Engineer: The target is a cold-shock protein from Stenotrophomonas: MADTGLFLLSDVFGQEDDSGRLLQVTQVVCRCLECSCRFTGRPNEGLIDLPGGAILSCPKCPNRQAISLARFADFLQKNV

The starting antibody Fv, with its heavy chain (HC) and light chain (LC) each numbered sequentially, is: VH: EVKLLESGGGLVQPGGSQKLSCAASGFTFSSYQMSWVRQAPGKGLEWIGEISPGGGTTNYTPSLKDKFIISRDNAKNTLYLQMSKVRSEDTALYYCAREDHKGMDYWGQGTTLTVSS VL: DIVMTQAAFSNPVTLGTSASISCRSSKSLTLSNGIAVLYWYLQKPGQSPQLLIYQGSKRASGVPDRFSSSGSGTDFTLRISRVEAEDVGVYYCAQDLQNLLTFGGGTKLEIK

The two are predicted to dock like this:
């Protein structure tokens, strides 16, 4: 699990190019560190796609964080 | 007033299928994660699984993952548990519960499933 | 899987005295922010479970302050001061650290 300061990430899923570079995050399994809510960030449920990253938004409190694709990719490498 | 009412229990034969319902009222159903929990006669609580507020994510106790399907209809304020290939050990009182960041804060009264030959 | 362990029975208590119920997890439940993802539920005879404690030590709405929970990591204790007859039932600890919620086996509170 990886701590972003505002969320605890348990798993990350996304689409990669042919070289294995992460292009888009499509699902994040996580817990909000402000209110302890467990959720899976998905389109329309706590994950908002951005150019070069995504916003992870807690469904129960105002906590949210913009996280870069590079940071998500670092999680995938360290948690393989 | 938050209310959860389970239904659809009763007597079923081994190997059969059953669908349980949980009718919700008194809160914005589509904003809450929901759980199913069961309790066999004389036994403790066993978490079956949960479903996200939008219905897009489900999680299950691993041993039950292939037997049970949790779904919801937010337009009808109803949570469902579809059971297949039931066995005698599935005889239990089945509760639905509302999840919050504070835990399962409201529970229904439960509906009893009895699996017999 | 995270296993939650409780004794099946508490030591019987006299009304008006204190009781303690222990819970141990197979893995630390304390997050990096210091919050434990540990819960206590009470099931009174013939009733549905009710939430008592969340986040390791916080009382749910309407729960009297004579209920308290302490501990961290893997060891947690629910304390009930001035035990009343209505406190009889089975007390379950639970955790939801990951996408798998597990209950302890339950501890039955007995009155002398």

Analyst: All structures and changes in binding here are computed predictions, not measurements.

Engineer: What does alanine in place of HC Tyr32, in CDR-H1, do?

Analyst: It is predicted to leave stability about the same, so the parent stays. The tyrosine only grazes target Lys60, and alanine has no steady contact. The ring seems to contribute little to the interface.

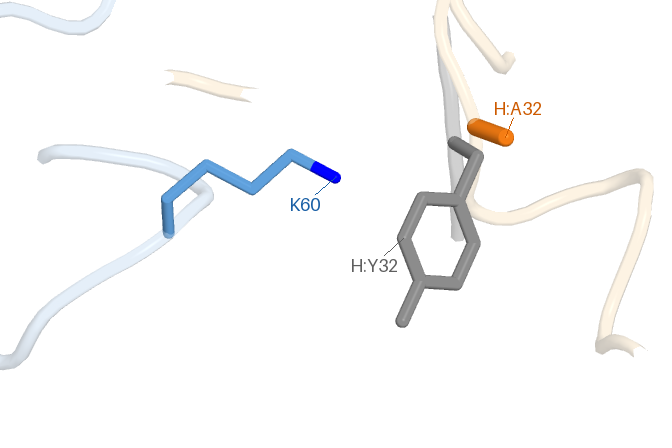
Alanine in place of HC Tyr32 near target Lys60, with the old side chain gray, the new one orange and the target's residues blue. Throughout, dashed lines are the polar contacts of just the one model drawn; the text goes by what most predictions agree on, which may be fewer bonds.

Engineer: And tyrosine in place of LC Ile35, in CDR-L1?

Analyst: Predicted stability hardly changes, and the mutant is not kept. Isoleucine brushes target Ser36, while the larger tyrosine finds no lasting partner. LC Leu31 also loses its contact with target Arg31, at no apparent net cost.

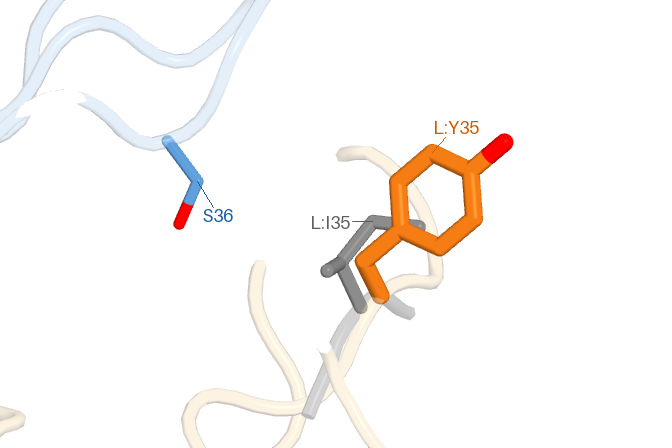
Tyrosine in place of LC Ile35, with target Ser36.

Engineer: What about alanine in place of HC Gly56, valine in place of HC Thr57 and aspartate in place of LC Ser32?

Analyst: Together they are predicted to destabilize the complex. In the parent's CDR-H2, Gly56 skims target Arg42 and Thr57 rests on target Thr40, while LC Ser32 hydrogen-bonds to target Asp3. The mutant cannot be placed reliably, so its contacts are unknown. An aspartate might repel target Asp3, but that replacement is not isolated.

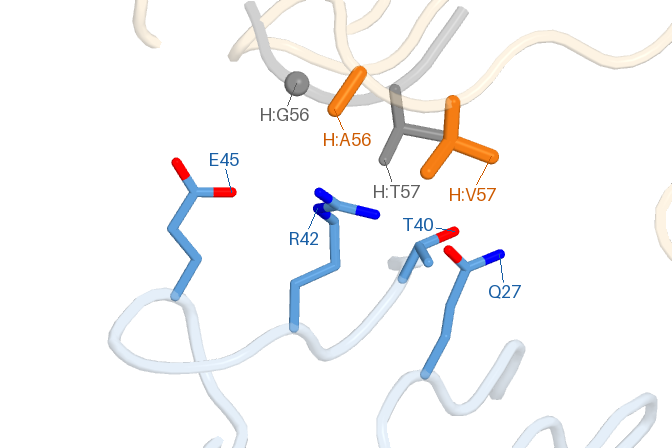
Alanine and valine in place of HC Gly56 and Thr57, with target Thr40, Arg42 and Glu45.

Engineer: How does threonine in place of LC Ser32 fare?

Analyst: It is predicted to stabilize the complex, and this mutant becomes the parent. Threonine keeps serine's hydrogen bond to target Asp3 and also packs against that residue. Its extra methyl group probably improves the fit without sacrificing the hydroxyl.

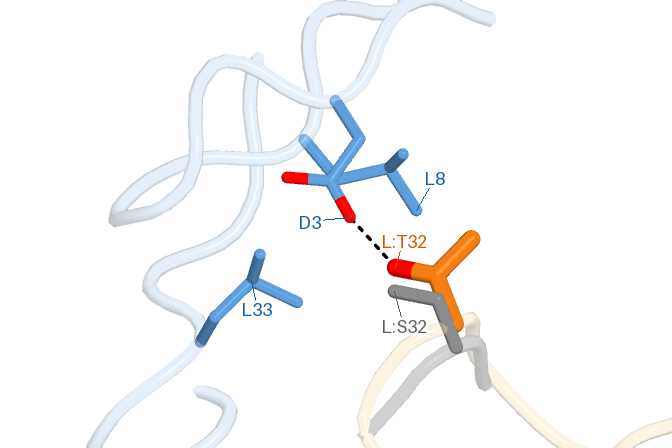
Threonine in place of LC Ser32, with target Asp3, Leu8 and Leu33.

Engineer: What happens with arginine in place of HC Tyr32?

Analyst: Arginine is predicted to destabilize the complex. Where tyrosine made glancing contact, a positive charge now sits near target Lys60, and LC Asp96 loses a backbone hydrogen bond to target Arg38. Since alanine is tolerated here, repulsion is a likelier cause than loss of the ring.

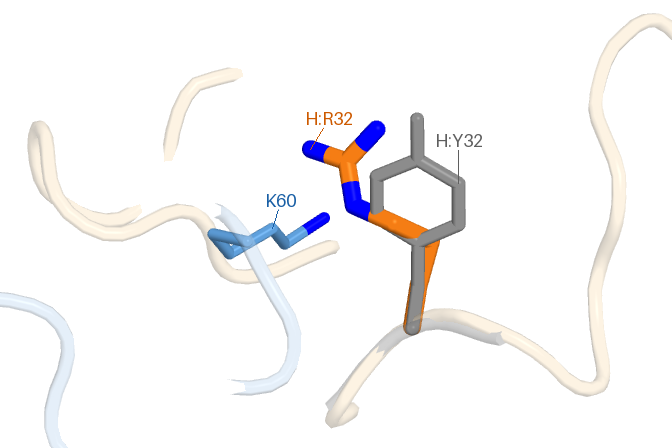
Arginine in place of HC Tyr32, with target Lys60.

Engineer: Take proline in place of HC Asp100, tyrosine in place of LC Asn33 and valine in place of LC Ile35.

Analyst: That set is predicted to destabilize the complex greatly. In the parent, LC Asn33 hydrogen-bonds to the backbone of target Leu33, while HC Asp100 and LC Ile35 lightly touch target Lys60 and Ser36, respectively. No dependable arrangement emerges for the mutant. Proline could distort CDR-H3, or tyrosine could disrupt the backbone bond, but both are conjectures.

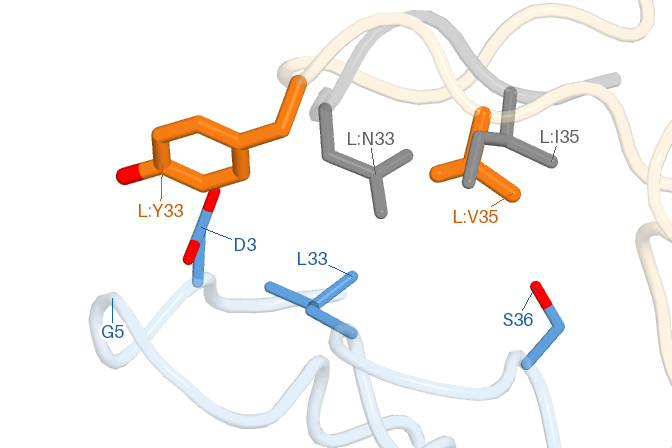
Tyrosine and valine in place of LC Asn33 and Ile35, with target Asp3, Leu33 and Ser36.

Engineer: And on the HC, aspartate in place of Glu50, alanine in place of Gly54 and phenylalanine in place of Asp100?

Analyst: These are predicted to destabilize the complex severely. The parent's Glu50 forms a salt bridge with target Arg38, its Gly54 backbone bonds to target Glu45, and its Asp100 grazes target Lys60. The mutant's placement is uncertain. The shorter aspartate may not reach the arginine, though either other replacement could matter too.

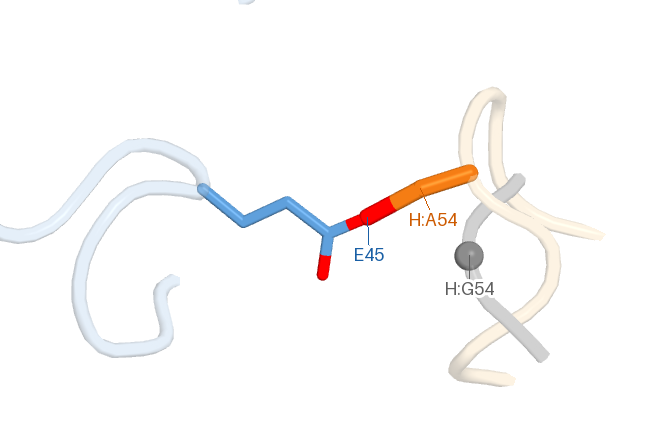
Alanine in place of HC Gly54, with target Glu45.

Engineer: What does aspartate in place of HC Ser31 do?

Analyst: It is predicted to be roughly neutral, so the parent stays. Both residues only brush target Lys60, and the added negative charge yields no salt bridge. The backbone bond from HC Gly54 to target Glu45 also drops out.

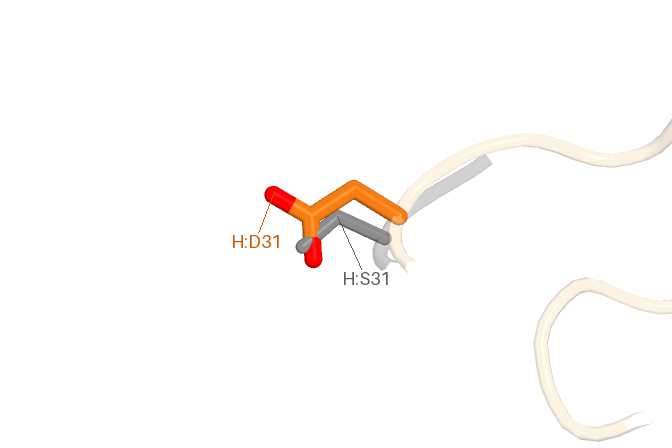
Aspartate in place of HC Ser31, with no target residue near enough to draw.

Engineer: And serine in place of HC Gly56?

Analyst: No real change in stability is predicted, and serine is not carried forward. Glycine's backbone hydrogen bond to target Arg42 gives way to a bond with target Glu45, and LC Leu97 gains a backbone bond to target Arg31. The exchange appears to come out even.

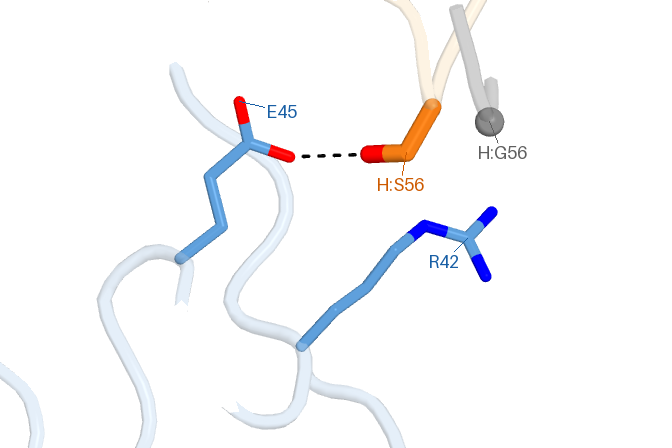
Serine in place of HC Gly56, with target Arg42 and Glu45.

Engineer: What about glycine in place of HC His101, in CDR-H3?

Analyst: This replacement is predicted to destabilize the complex. Histidine lies against target Cys35 and Cys37, whereas glycine merely skims that stretch. Elsewhere, HC Gly54 loses its bond to target Glu45, LC Thr32 stops packing against target Asp3, and LC Leu31 shifts from target Arg31 to Leu8. A new hydrogen bond from LC Tyr39 to target Arg31 apparently cannot make up for the missing side chain.

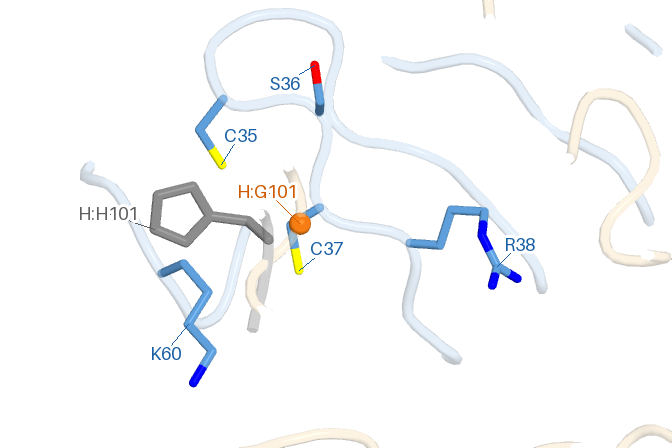
Glycine in place of HC His101, with target Cys35, Ser36, Cys37 and Arg38.

Engineer: Consider leucine in place of HC Gly54, alanine in place of HC Thr57 and asparagine in place of HC His101.

Analyst: The combination is predicted to stabilize the complex and becomes the parent. Leucine keeps the backbone bond to target Glu45 and adds packing there. Alanine still rests on target Thr40 but gives up threonine's hydrogen bond to target Arg42. Asparagine stays against target Cys37 and hydrogen-bonds to the backbone of target Cys35, which LC Gln55 ceases to do.

LC Asn99 also gains contact with target Val29, while LC Leu31 and Thr32 lose packing against target Arg31 and Asp3. The new packing and asparagine's bond may outweigh the losses, but no single replacement can take the credit.

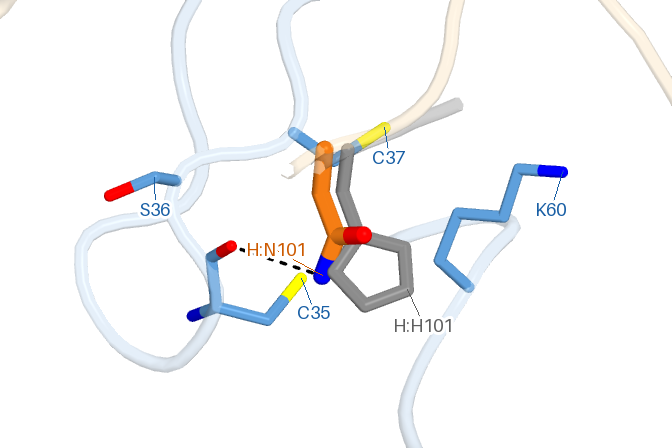
Asparagine in place of HC His101, with target Cys35, Ser36, Cys37 and Lys60.

Engineer: How does isoleucine in place of HC Asn101 compare?

Analyst: It is predicted to destabilize the complex. Isoleucine keeps contact with target Cys37 and reaches target Lys60, but its hydrocarbon side chain cannot hydrogen-bond to the backbone of target Cys35. In this parent, that bond seems worth more than extra nonpolar contact.

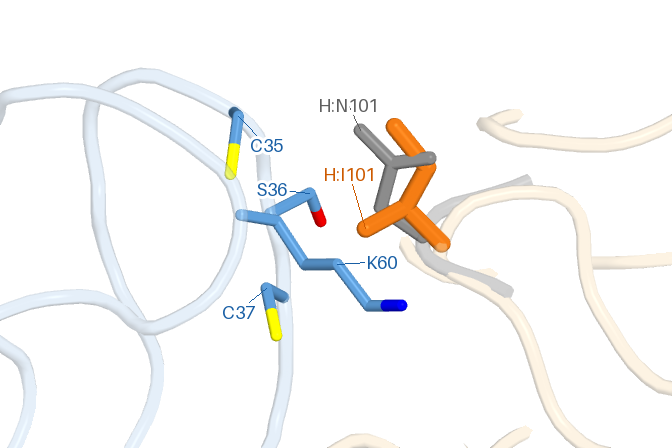
Isoleucine in place of HC Asn101, with target Cys35, Cys37 and Lys60.

Engineer: What of tryptophan in place of HC Leu54, asparagine in place of HC Ala57 and tryptophan in place of LC Leu97?

Analyst: This mutant is predicted to destabilize the complex sharply, which the local contacts do not explain. HC Trp54 still packs and bonds with target Glu45 and also meets target Arg42. HC Asn57 adds a hydrogen bond to target Thr40. In CDR-L3, Trp97 stays against target Met1 and adds a backbone bond to target Arg31.

Farther away, HC Asn101 trades its bond to target Cys35 for packing, and LC Val37 and Asp96 lose packing against target Arg31 and Arg38, although LC Leu31 and Gln55 regain their earlier contacts. The bulky rings may shift the wider interface.

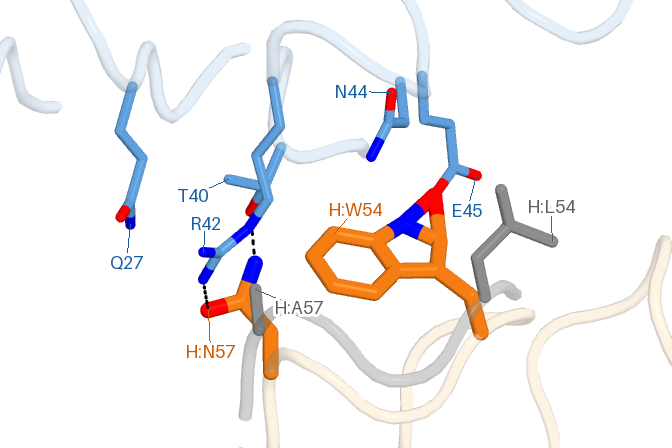
Tryptophan and asparagine in place of HC Leu54 and Ala57, with target Thr40, Arg42 and Glu45.

Engineer: And tryptophan in place of HC Glu99, tyrosine in place of LC Asn33 and valine in place of LC Asp96?

Analyst: They are predicted to destabilize the complex greatly. In the parent, HC Glu99 forms a salt bridge with target Arg38, LC Asp96 pairs with target Arg31 and Arg38, and LC Asn33 bonds to the backbone of target Leu33. The mutant has no trustworthy bound structure. Removing acidic partners of the arginines is a plausible cause, though the tyrosine may contribute.

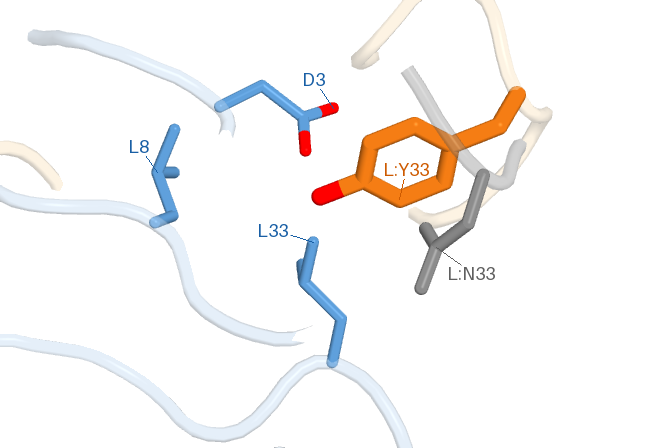
Tyrosine in place of LC Asn33, overlaid on the parent's pose, with target Asp3, Leu8 and Leu33.

Engineer: What about aspartate in place of HC Ser31, valine in place of LC Ile35 and alanine in place of LC Leu97?

Analyst: Together they are predicted to stabilize the complex, and all are carried forward. HC Asp31 and LC Val35 only graze target Lys60 and Ser36, like their predecessors. LC Ala97 exchanges packing against target Met1 for faint contact with it and target Arg31, and LC Gln98 loses its packing on that methionine too.

Meanwhile, LC Leu31, Thr32 and Asn33 gain packing against target Arg31, Asp3 and Leu33, respectively. Smaller side chains may let CDR-L1 settle closer. The aspartate alone is neutral in an earlier parent, but the contributions here cannot be separated.

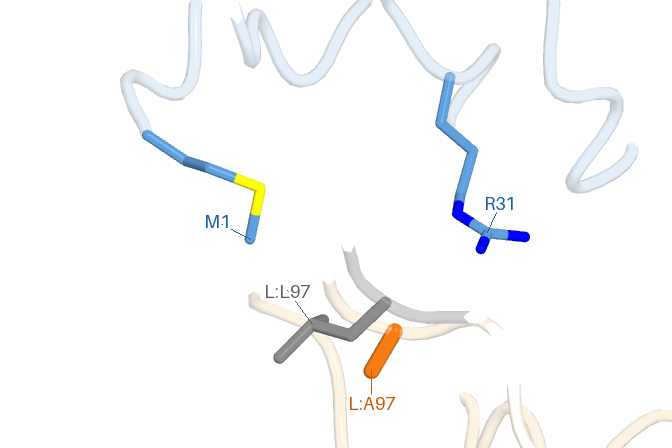
Alanine in place of LC Leu97, with target Met1 and Arg31.

Engineer: What does glycine in place of LC Leu31 do?

Analyst: It is predicted to destabilize the complex severely. Leucine lies against target Arg31, and with glycine the antibody cannot be positioned with confidence. That particular contact comes and goes in other mutants without such a penalty, so leucine may also support the shape of CDR-L1, which glycine would loosen.

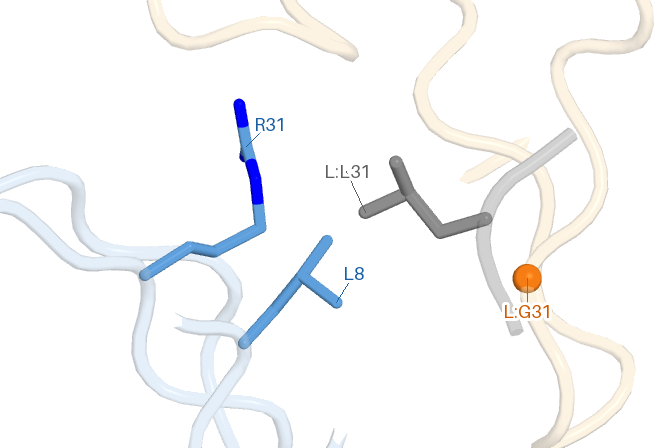
Glycine in place of LC Leu31, with target Leu8 and Arg31.

Engineer: Take asparagine in place of HC Gly56, leucine in place of HC Glu99 and phenylalanine in place of LC Leu31.

Analyst: A large destabilization is predicted. The parent uses these positions for a backbone bond to target Arg42, a salt bridge with target Arg38 and packing against target Arg31. The mutant's contacts are unresolved. Leucine cannot supply glutamate's charge, but poor fit at the other sites is also possible.

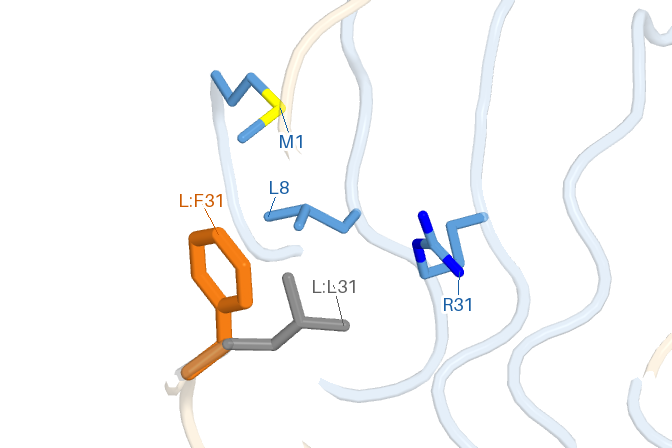
Phenylalanine in place of LC Leu31, overlaid on the parent's pose, with target Met1, Leu8 and Arg31.

Engineer: And serine in place of HC Leu54, asparagine in place of HC Ala57 and aspartate in place of HC Asn101?

Analyst: This set is predicted to destabilize the complex strongly. Serine hydrogen-bonds to target Glu45 but lacks leucine's packing, while asparagine adds a bond to target Thr40. Aspartate keeps contact with target Cys37 but loses the bond to the backbone of target Cys35, perhaps because it lacks the amide's hydrogen-bond donor. The penalty cannot be assigned to one replacement.

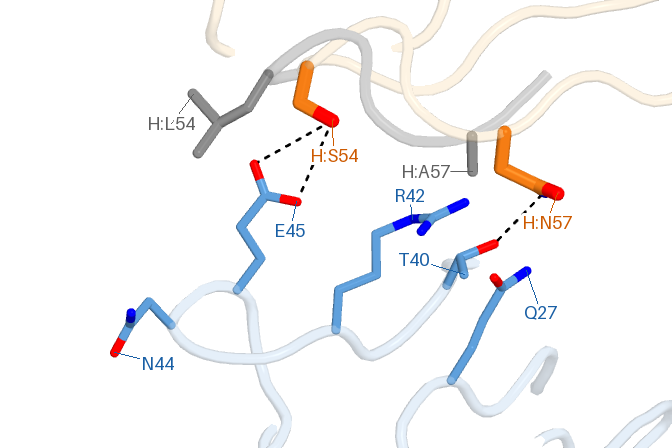
Serine and asparagine in place of HC Leu54 and Ala57, with target Thr40, Arg42 and Glu45.

Engineer: Which design comes out best overall?

Analyst: The one carrying HC Asp31, Leu54, Ala57 and Asn101 with LC Thr32, Val35 and Ala97. Its complex is predicted to be far more stable than the starting one, with a confidently modelled interface. Its sequence is: VH: EVKLLESGGGLVQPGGSQKLSCAASGFTFSDYQMSWVRQAPGKGLEWIGEISPLGGATNYTPSLKDKFIISRDNAKNTLYLQMSKVRSEDTALYYCAREDNKGMDYWGQGTTLTVSS VL: DIVMTQAAFSNPVTLGTSASISCRSSKSLTLTNGVAVLYWYLQKPGQSPQLLIYQGSKRASGVPDRFSSSGSGTDFTLRISRVEAEDVGVYYCAQDAQNLLTFGGGTKLEIK

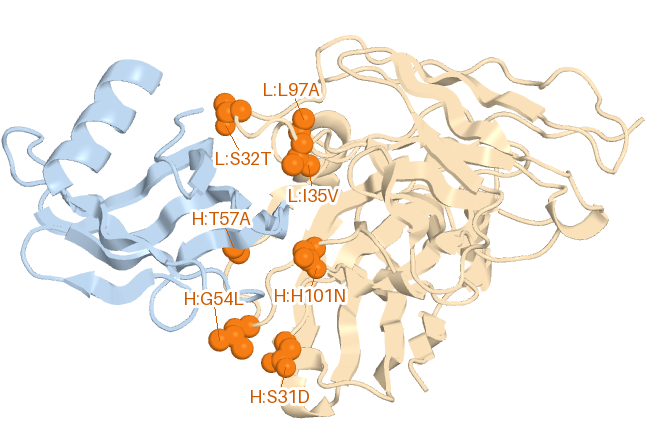
The whole final complex, with the target pale blue, the binder pale orange and side chains that differ from the start as orange spheres.

Engineer: What does this target want from a binder?

Analyst: The predictions favor acids that reach its basic residues: HC Glu50 and Glu99 at target Arg38, LC Asp96 at target Arg31 and Arg38, and HC Asp100 at target Lys60. These acids are replaced only in combinations, so their individual worth is inferred.

Around them, the favored design has aliphatic side chains, with LC Leu31 and Val37 against target Arg31, HC Leu54 against target Glu45 and HC Ala57 against target Thr40. It also has compact, neutral polar residues that both pack and hydrogen-bond: LC Thr32 at target Asp3, LC Asn33 at target Leu33, LC Asn99 at target Val29 and Arg38, and HC Asn101 at target Cys35 and Cys37.

The predictions disfavor positive charge beside target Lys60, glycine at LC 31 or HC 101, and combinations that remove the salt bridges or introduce large aromatic rings.